Side-chain replacements in a nanobody designed against MazG

The target is the NTP pyrophosphohydrolase MazG putative catalytic core domain-containing protein, or possibly one domain of it: MKDLIKKIHEQNVKAGWWTDLQTGESLQSTATEPAKRNVPEMLCLVHSEISEAMEGYRKNLMDDKLPHRPMLEVELADAVIRICDMAGGLGLDLEGAIHEKLAFNASRADHKIENRVLENGKKF

The starting binder is a nanobody (VHH): QVQLQESGGGLVQPGGSLRLSCAASGSLSEFKLMGWYRQAPGKQRELVAAIDRGGFTIYADSVKGRFTISRDNAKNTVYLQMNSLKPEDTAVYYCTAIDRVTGPRYWGQGTQVTVSS

The site is mostly helical. Target Pro40, Cys44 and Leu45 offer a nonpolar patch, surrounded by the acidic Glu41, Glu49, Glu52 and Glu55. The nanobody meets it with its three binding loops (CDR1, CDR2 and CDR3) and part of its framework. Numbering runs sequentially along each chain, without an antibody scheme.

Every structure and outcome here is computed, and none is measured. Each candidate is made from, and compared with, the parent sequence, meaning the best design so far.

Candidate 1. Replacing lysine 32 with asparagine in CDR1 and threonine 102 with proline in CDR3 gives a design that ranks worse. Binder Lys32 lies against target Leu45 and forms a salt bridge with Glu49, while binder Thr102 has no consistent partner. The candidate cannot be placed reliably on the target, so contacts do not show which replacement is responsible.

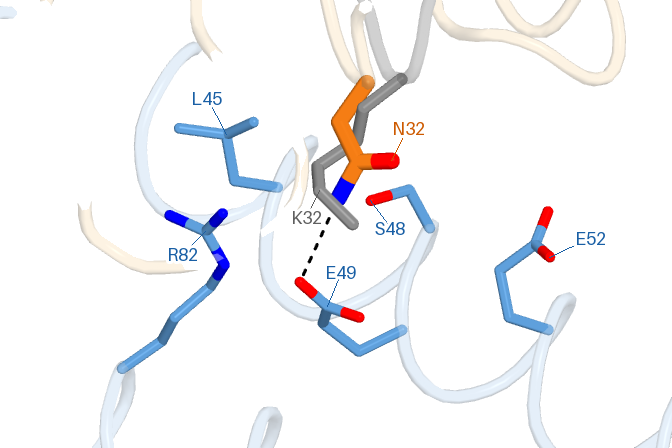
Lysine 32 to asparagine is shown near target Leu45, Glu49 and Arg82, with the old side chain gray, the new one orange and target residues blue. Each close-up shows one of several predicted models, with close polar atoms joined by dashes; the text goes by what most predictions agree on, which may be fewer bonds.

Candidate 2. Lysine 32 to leucine ranks better and becomes the parent sequence. Lysine pairs with target Glu49 but also sits near the positive Arg82. Leucine keeps the contact with target Leu45 and lies along Ser48, Glu49 and Glu52. Broader packing without charge repulsion plausibly outweighs the lost salt bridge. Elsewhere, binder Asp52 gains a hydrogen bond to target Ser48 and binder Pro104 meets target Trp17, while binder Arg53 loses its bridge to target Glu55.

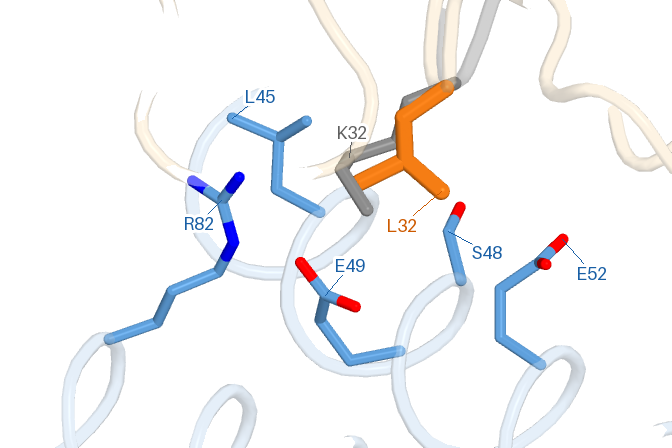
Lysine 32 to leucine is shown with target Leu45, Ser48, Glu49, Glu52 and Arg82.

Candidate 3. Glycine 54 to leucine and phenylalanine 56 to aspartate, both in CDR2, are predicted to weaken binding greatly. Binder Gly54 makes no lasting contact, but the Phe56 ring rests on target Cys44 and His47. Exchanging that ring for a small charged group may remove useful packing, although the candidate has no dependable placement to confirm this.

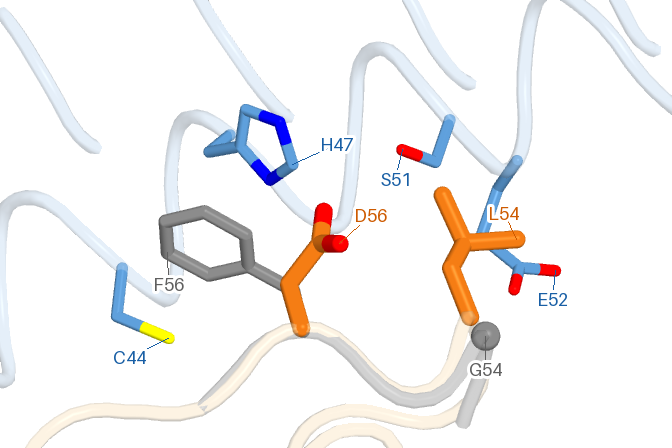
Glycine 54 to leucine and phenylalanine 56 to aspartate are overlaid on the parent pose near target Cys44, His47, Ser51 and Glu52.

Candidate 4. With leucine 33 to proline in CDR1 and aspartate 52 to serine in CDR2, the nanobody is far less likely to bind, by the model. Binder Leu33 covers target Glu41 and Leu45, and binder Asp52 hydrogen-bonds to target Ser48. No clear binding arrangement emerges afterward. Proline may distort the loop, and serine may be too short for the hydrogen bond.

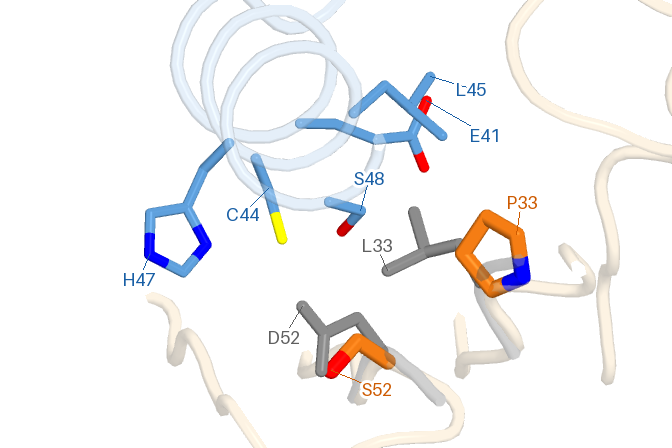
Leucine 33 to proline and aspartate 52 to serine are superimposed on the parent pose beside target Glu41, Leu45 and Ser48.

Candidate 5. Leucine 32 to glutamate, with arginine 105 to tyrosine in CDR3, ranks far worse. Glutamate would bring negative charge to where leucine touches target Glu49 and Glu52. Tyrosine cannot keep arginine's salt bridge to target Glu41, though it removes a like charge near target Arg37. Either replacement could explain why the model finds no convincing complex.

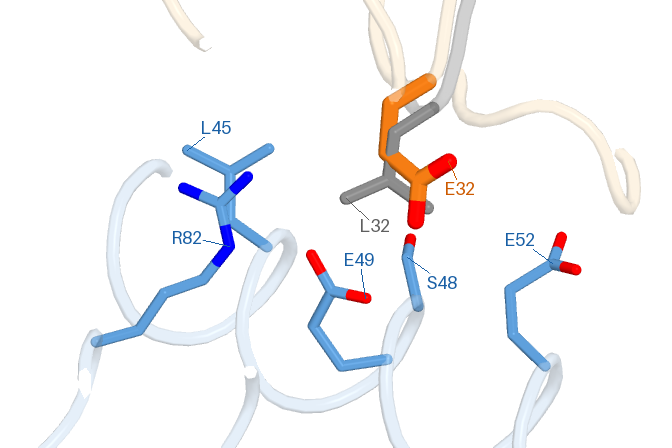
Leucine 32 to glutamate appears among target Leu45, Glu49, Glu52 and Arg82.

Candidate 6. On its own, phenylalanine 56 to aspartate ranks far worse. The ring that covers target Cys44 and His47 is gone, and the nanobody's placement becomes uncertain. This parent sequence seems to depend on that packing, and the replacement would suffice to explain candidate 3 without any harm from binder Leu54.

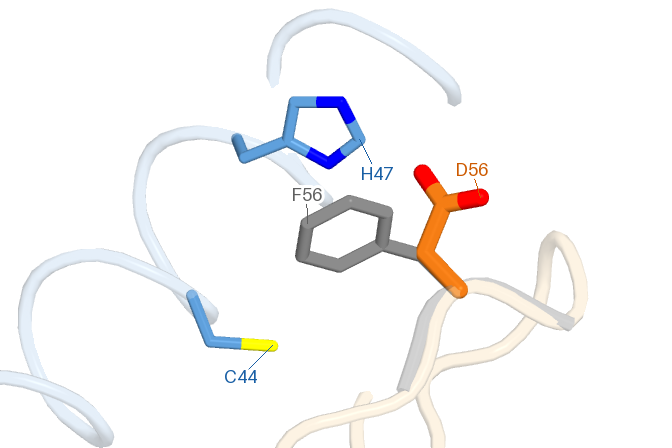
Phenylalanine 56 to aspartate is laid over the parent pose beside target Cys44 and His47.

Candidate 7. Isoleucine 58 to leucine in CDR2 and proline 104 to lysine in CDR3 are predicted to weaken binding. Binder Ile58 touches target Pro40, Glu41 and Cys44, whereas the differently branched leucine misses Cys44. Binder Lys104 still meets target Trp17, as proline does. The lost cysteine contact is a plausible cause, but an effect of lysine cannot be excluded.

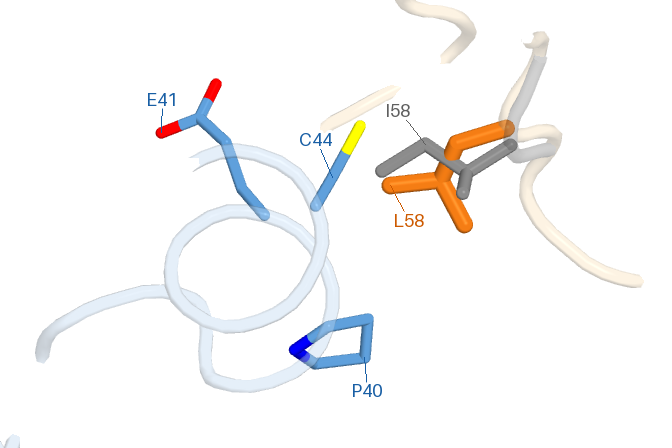
Isoleucine 58 to leucine is drawn with target Pro40, Glu41 and Cys44.

Candidate 8. Changing arginine 53 to histidine in CDR2 and arginine 105 to isoleucine makes binding much less likely, by the model. These arginines form salt bridges with target Glu52 and Glu41, respectively. Histidine is mostly neutral and isoleucine is nonpolar, so both charge pairs probably disappear, though the resulting complex is too uncertain to inspect.

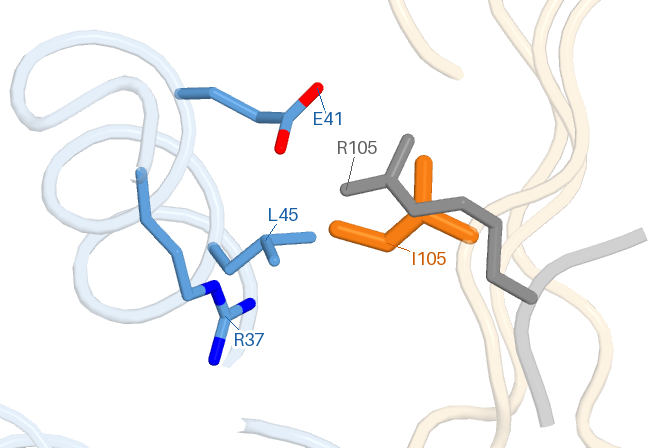
Arginine 105 to isoleucine is shown near target Arg37, Glu41 and Leu45.

Candidate 9. Leucine 32 to histidine plus arginine 105 to methionine ranks far worse, with no trustworthy pose. A polar ring may fit poorly where leucine lies along target Leu45 and Ser48. Methionine is long and flexible like arginine but has no charge to offer target Glu41. The two effects cannot be separated.

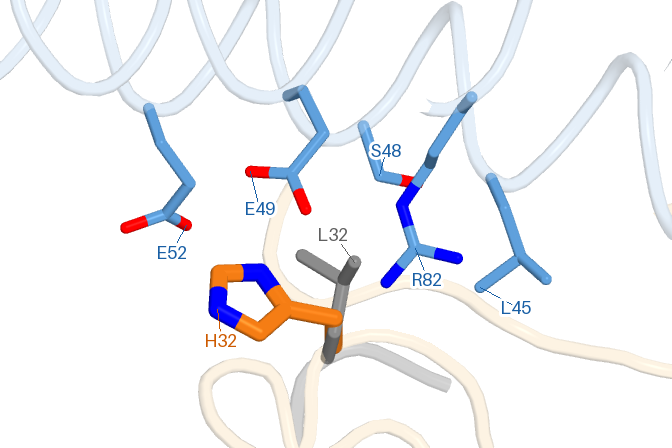
Leucine 32 to histidine is overlaid on the parent pose near target Leu45, Ser48, Glu49 and Glu52.

Candidate 10. Aspartate 52 to isoleucine, glycine 54 to leucine and isoleucine 58 to tryptophan together rank better, and all are carried forward. Binder Ile52 trades the hydrogen bond to target Ser48 for packing against Cys44, His47 and Ser48. Binder Leu54 reaches target Ser51 and Glu55, which glycine does not, and binder Trp58 keeps target Pro40 and Cys44 while leaving Glu41. Binder Arg53 regains target Glu55, while binder Leu32 and Phe56 lose target Glu49 and Cys44, respectively. A broader nonpolar CDR2 face may explain the gain, which belongs to the set as a whole.

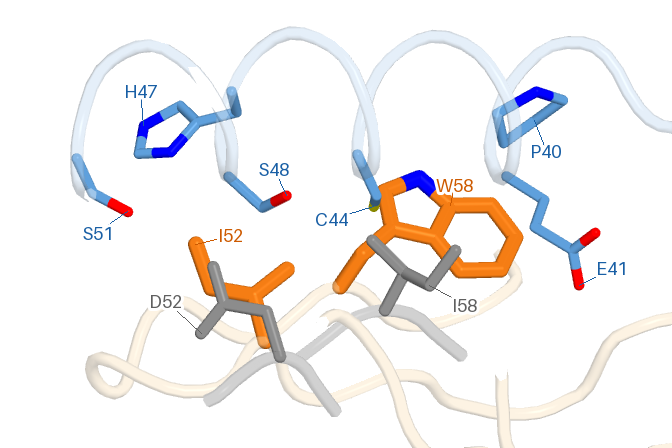
Aspartate 52 to isoleucine and isoleucine 58 to tryptophan appear with target Pro40, Cys44, His47 and Ser48.

Candidate 11. Leucine 33 to isoleucine, isoleucine 52 to glycine and arginine 105 to leucine are predicted to weaken binding sharply. The first reshapes a side chain resting on target Glu41 and Leu45, the second removes one covering Cys44, His47 and Ser48, and the third removes the charge paired with Glu41. The model settles on no reliable arrangement, and any of these could contribute.

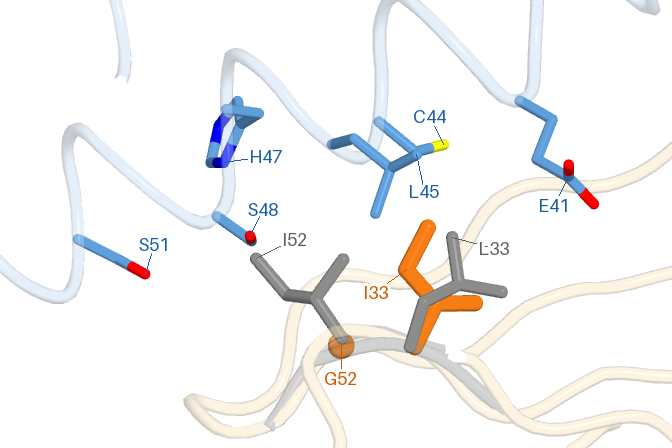
Leucine 33 to isoleucine and isoleucine 52 to glycine are placed on the parent pose near target Glu41, Cys44, Leu45 and Ser48.

Candidate 12. Leucine 33 to tryptophan with phenylalanine 56 to tryptophan ranks worse. Both larger side chains keep the old partners and add target Cys44. However, binder Leu32 loses target Leu45, binder Ile52 loses target Cys44, and binder Arg53 loses target Glu55. The added bulk seems to gain contact at its neighbors' expense.

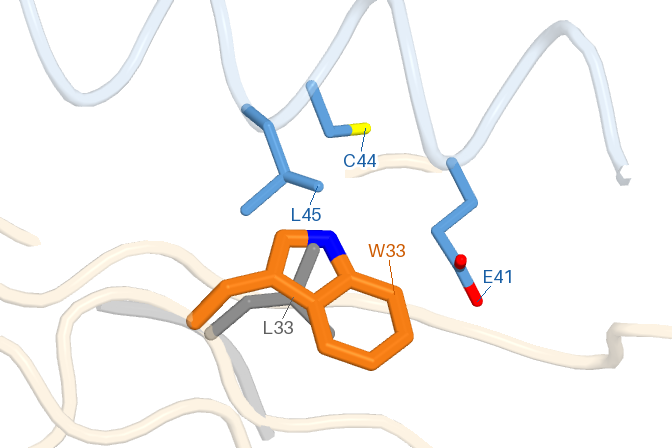
Leucine 33 to tryptophan is shown against target Glu41, Cys44 and Leu45.

Candidate 13. Arginine 53 to asparagine leaves the nanobody less likely to bind, by the model. Salt bridges to target Glu52 and Glu55 give way to hydrogen bonds with Glu52 and the Ser48 backbone, and binder Leu33 loses target Glu41. This isolated replacement suggests that the acidic patch prefers a long, positive side chain to a short, neutral one.

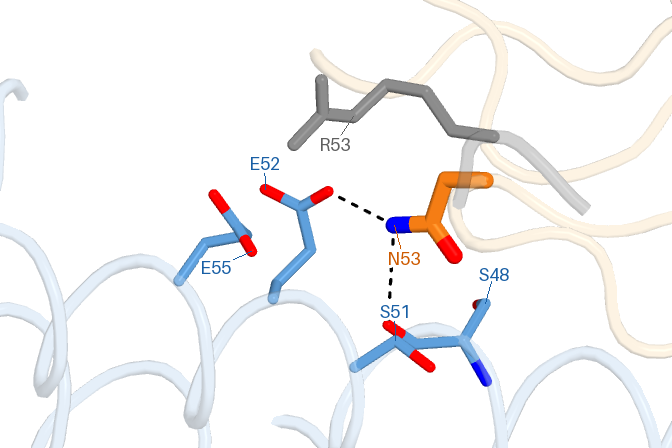
Arginine 53 to asparagine is drawn with target Ser48, Ser51, Glu52 and Glu55.

Candidate 14. Combining arginine 53 to asparagine, phenylalanine 56 to asparagine and, in CDR3, arginine 100 to tyrosine gives a far worse ranking. Both arginines pair with target Glu52, and the phenylalanine rests on target His47. Leaving Glu52 without either positive partner may be costly, but the new contacts cannot be assigned with confidence.

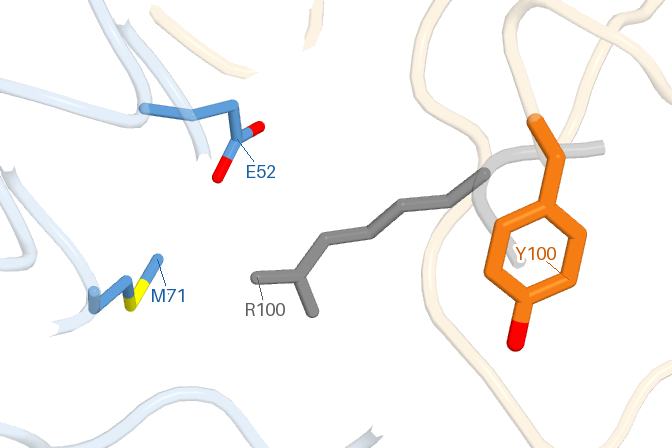
Arginine 100 to tyrosine appears near target Glu52 and Met71.

Candidate 15. Proline 104 to leucine and arginine 105 to lysine are predicted to strengthen binding, and both enter the parent sequence. Leucine rests against target Trp17, which proline only grazes. Lysine preserves the salt bridge to target Glu41 and also packs against it. Binder Leu33 and Leu47 gain target Cys44 and Pro40, respectively, while binder Tyr37 loses its packing on target Glu41. Closer packing with the charge retained is a reasonable explanation.

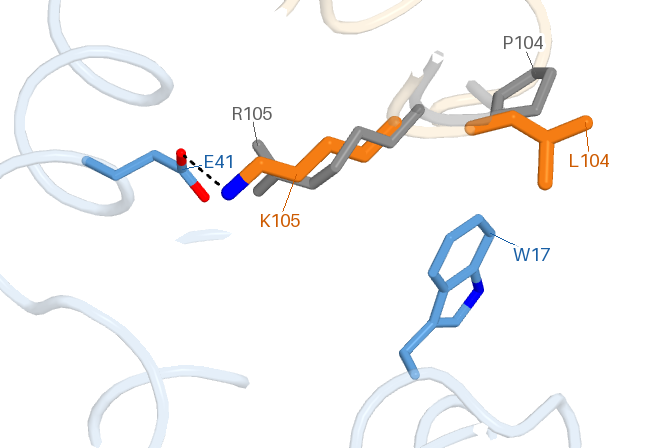
Proline 104 to leucine and arginine 105 to lysine are shown with target Trp17 and Glu41.

Candidate 16. Serine 29 to leucine in CDR1, with phenylalanine 56 to aspartate, ranks better, and both are kept. Binder position 29 has no stable target contact before or after. Binder Asp56 stays against target His47 and adds a hydrogen bond to it, while binder Leu47 and Ile52 lose target Asn38 and Cys44, respectively. The contrast with candidate 6 may reflect the rebuilt CDR2, where Phe56 no longer covers target Cys44 and could be easier to spare. A contribution from Leu29 remains possible.

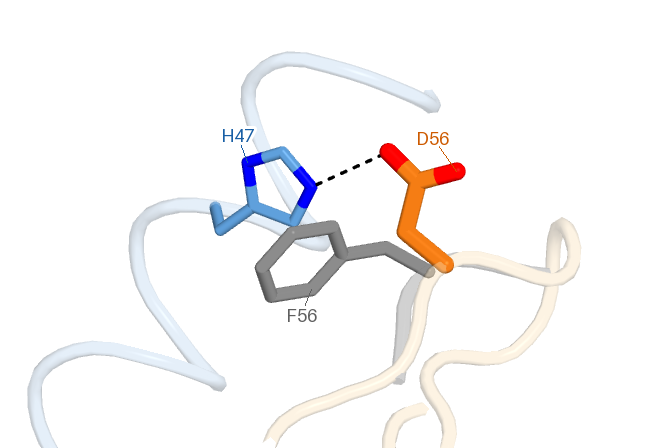
Phenylalanine 56 to aspartate is shown beside target His47.

Candidate 17. Isoleucine 52 to leucine ranks worse. Leucine keeps target His47 and Ser48 and adds Cys44, while binder Leu33 loses target Glu41. Side-chain branching may matter, but this exchange of contacts does not clearly explain the result.

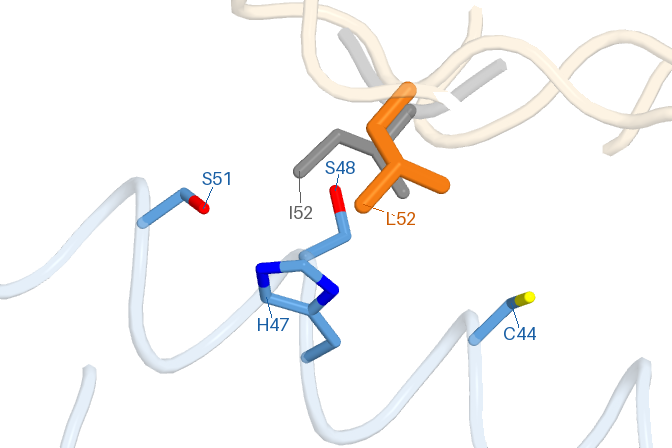
Isoleucine 52 to leucine is drawn with target Cys44, His47, Ser48 and Ser51.

The best design overall is candidate 16, which ranks far better than the start and has a confidently predicted interface. It carries the new residues Leu29, Leu32, Ile52, Leu54, Asp56, Trp58, Leu104 and Lys105: QVQLQESGGGLVQPGGSLRLSCAASGSLLEFLLMGWYRQAPGKQRELVAAIIRLGDTWYADSVKGRFTISRDNAKNTVYLQMNSLKPEDTAVYYCTAIDRVTGLKYWGQGTQVTVSS

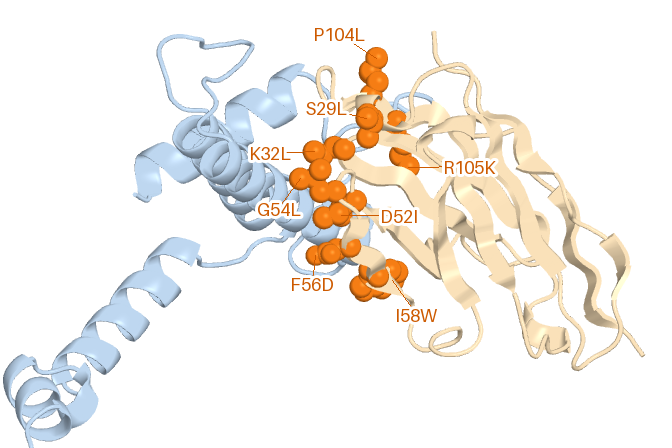
The whole final complex shows the target in pale blue and the binder in pale orange, with side chains that differ from the start as orange spheres.

For this target, the predictions favor broad nonpolar packing along the helical surface. Binder Leu32, Leu33 and Ile98 gather around target Leu45, and binder Trp58 covers target Pro40 and Cys44. Binder Ile52 and Leu54 extend the packing from target His47 to Glu55. In the framework, Leu47 lies against target Pro40 and Glu41, and Tyr37 hydrogen-bonds to that glutamate.

They also favor positive side chains facing particular acids: binder Arg53 and Arg100 at target Glu52, and lysine or arginine at binder position 105 opposite target Glu41. Binder position 56 suits phenylalanine in the original CDR2, and accepts an aspartate hydrogen-bonded to target His47 only in the remodelled design.

The predictions argue against neutralizing position 53 or exchanging Ile52 for leucine. Less certainly, because the evidence comes from combined replacements, they disfavor an uncharged residue at 105, asparagine, glutamate or histidine at 32, very small residues at 52, and departures from leucine at 33.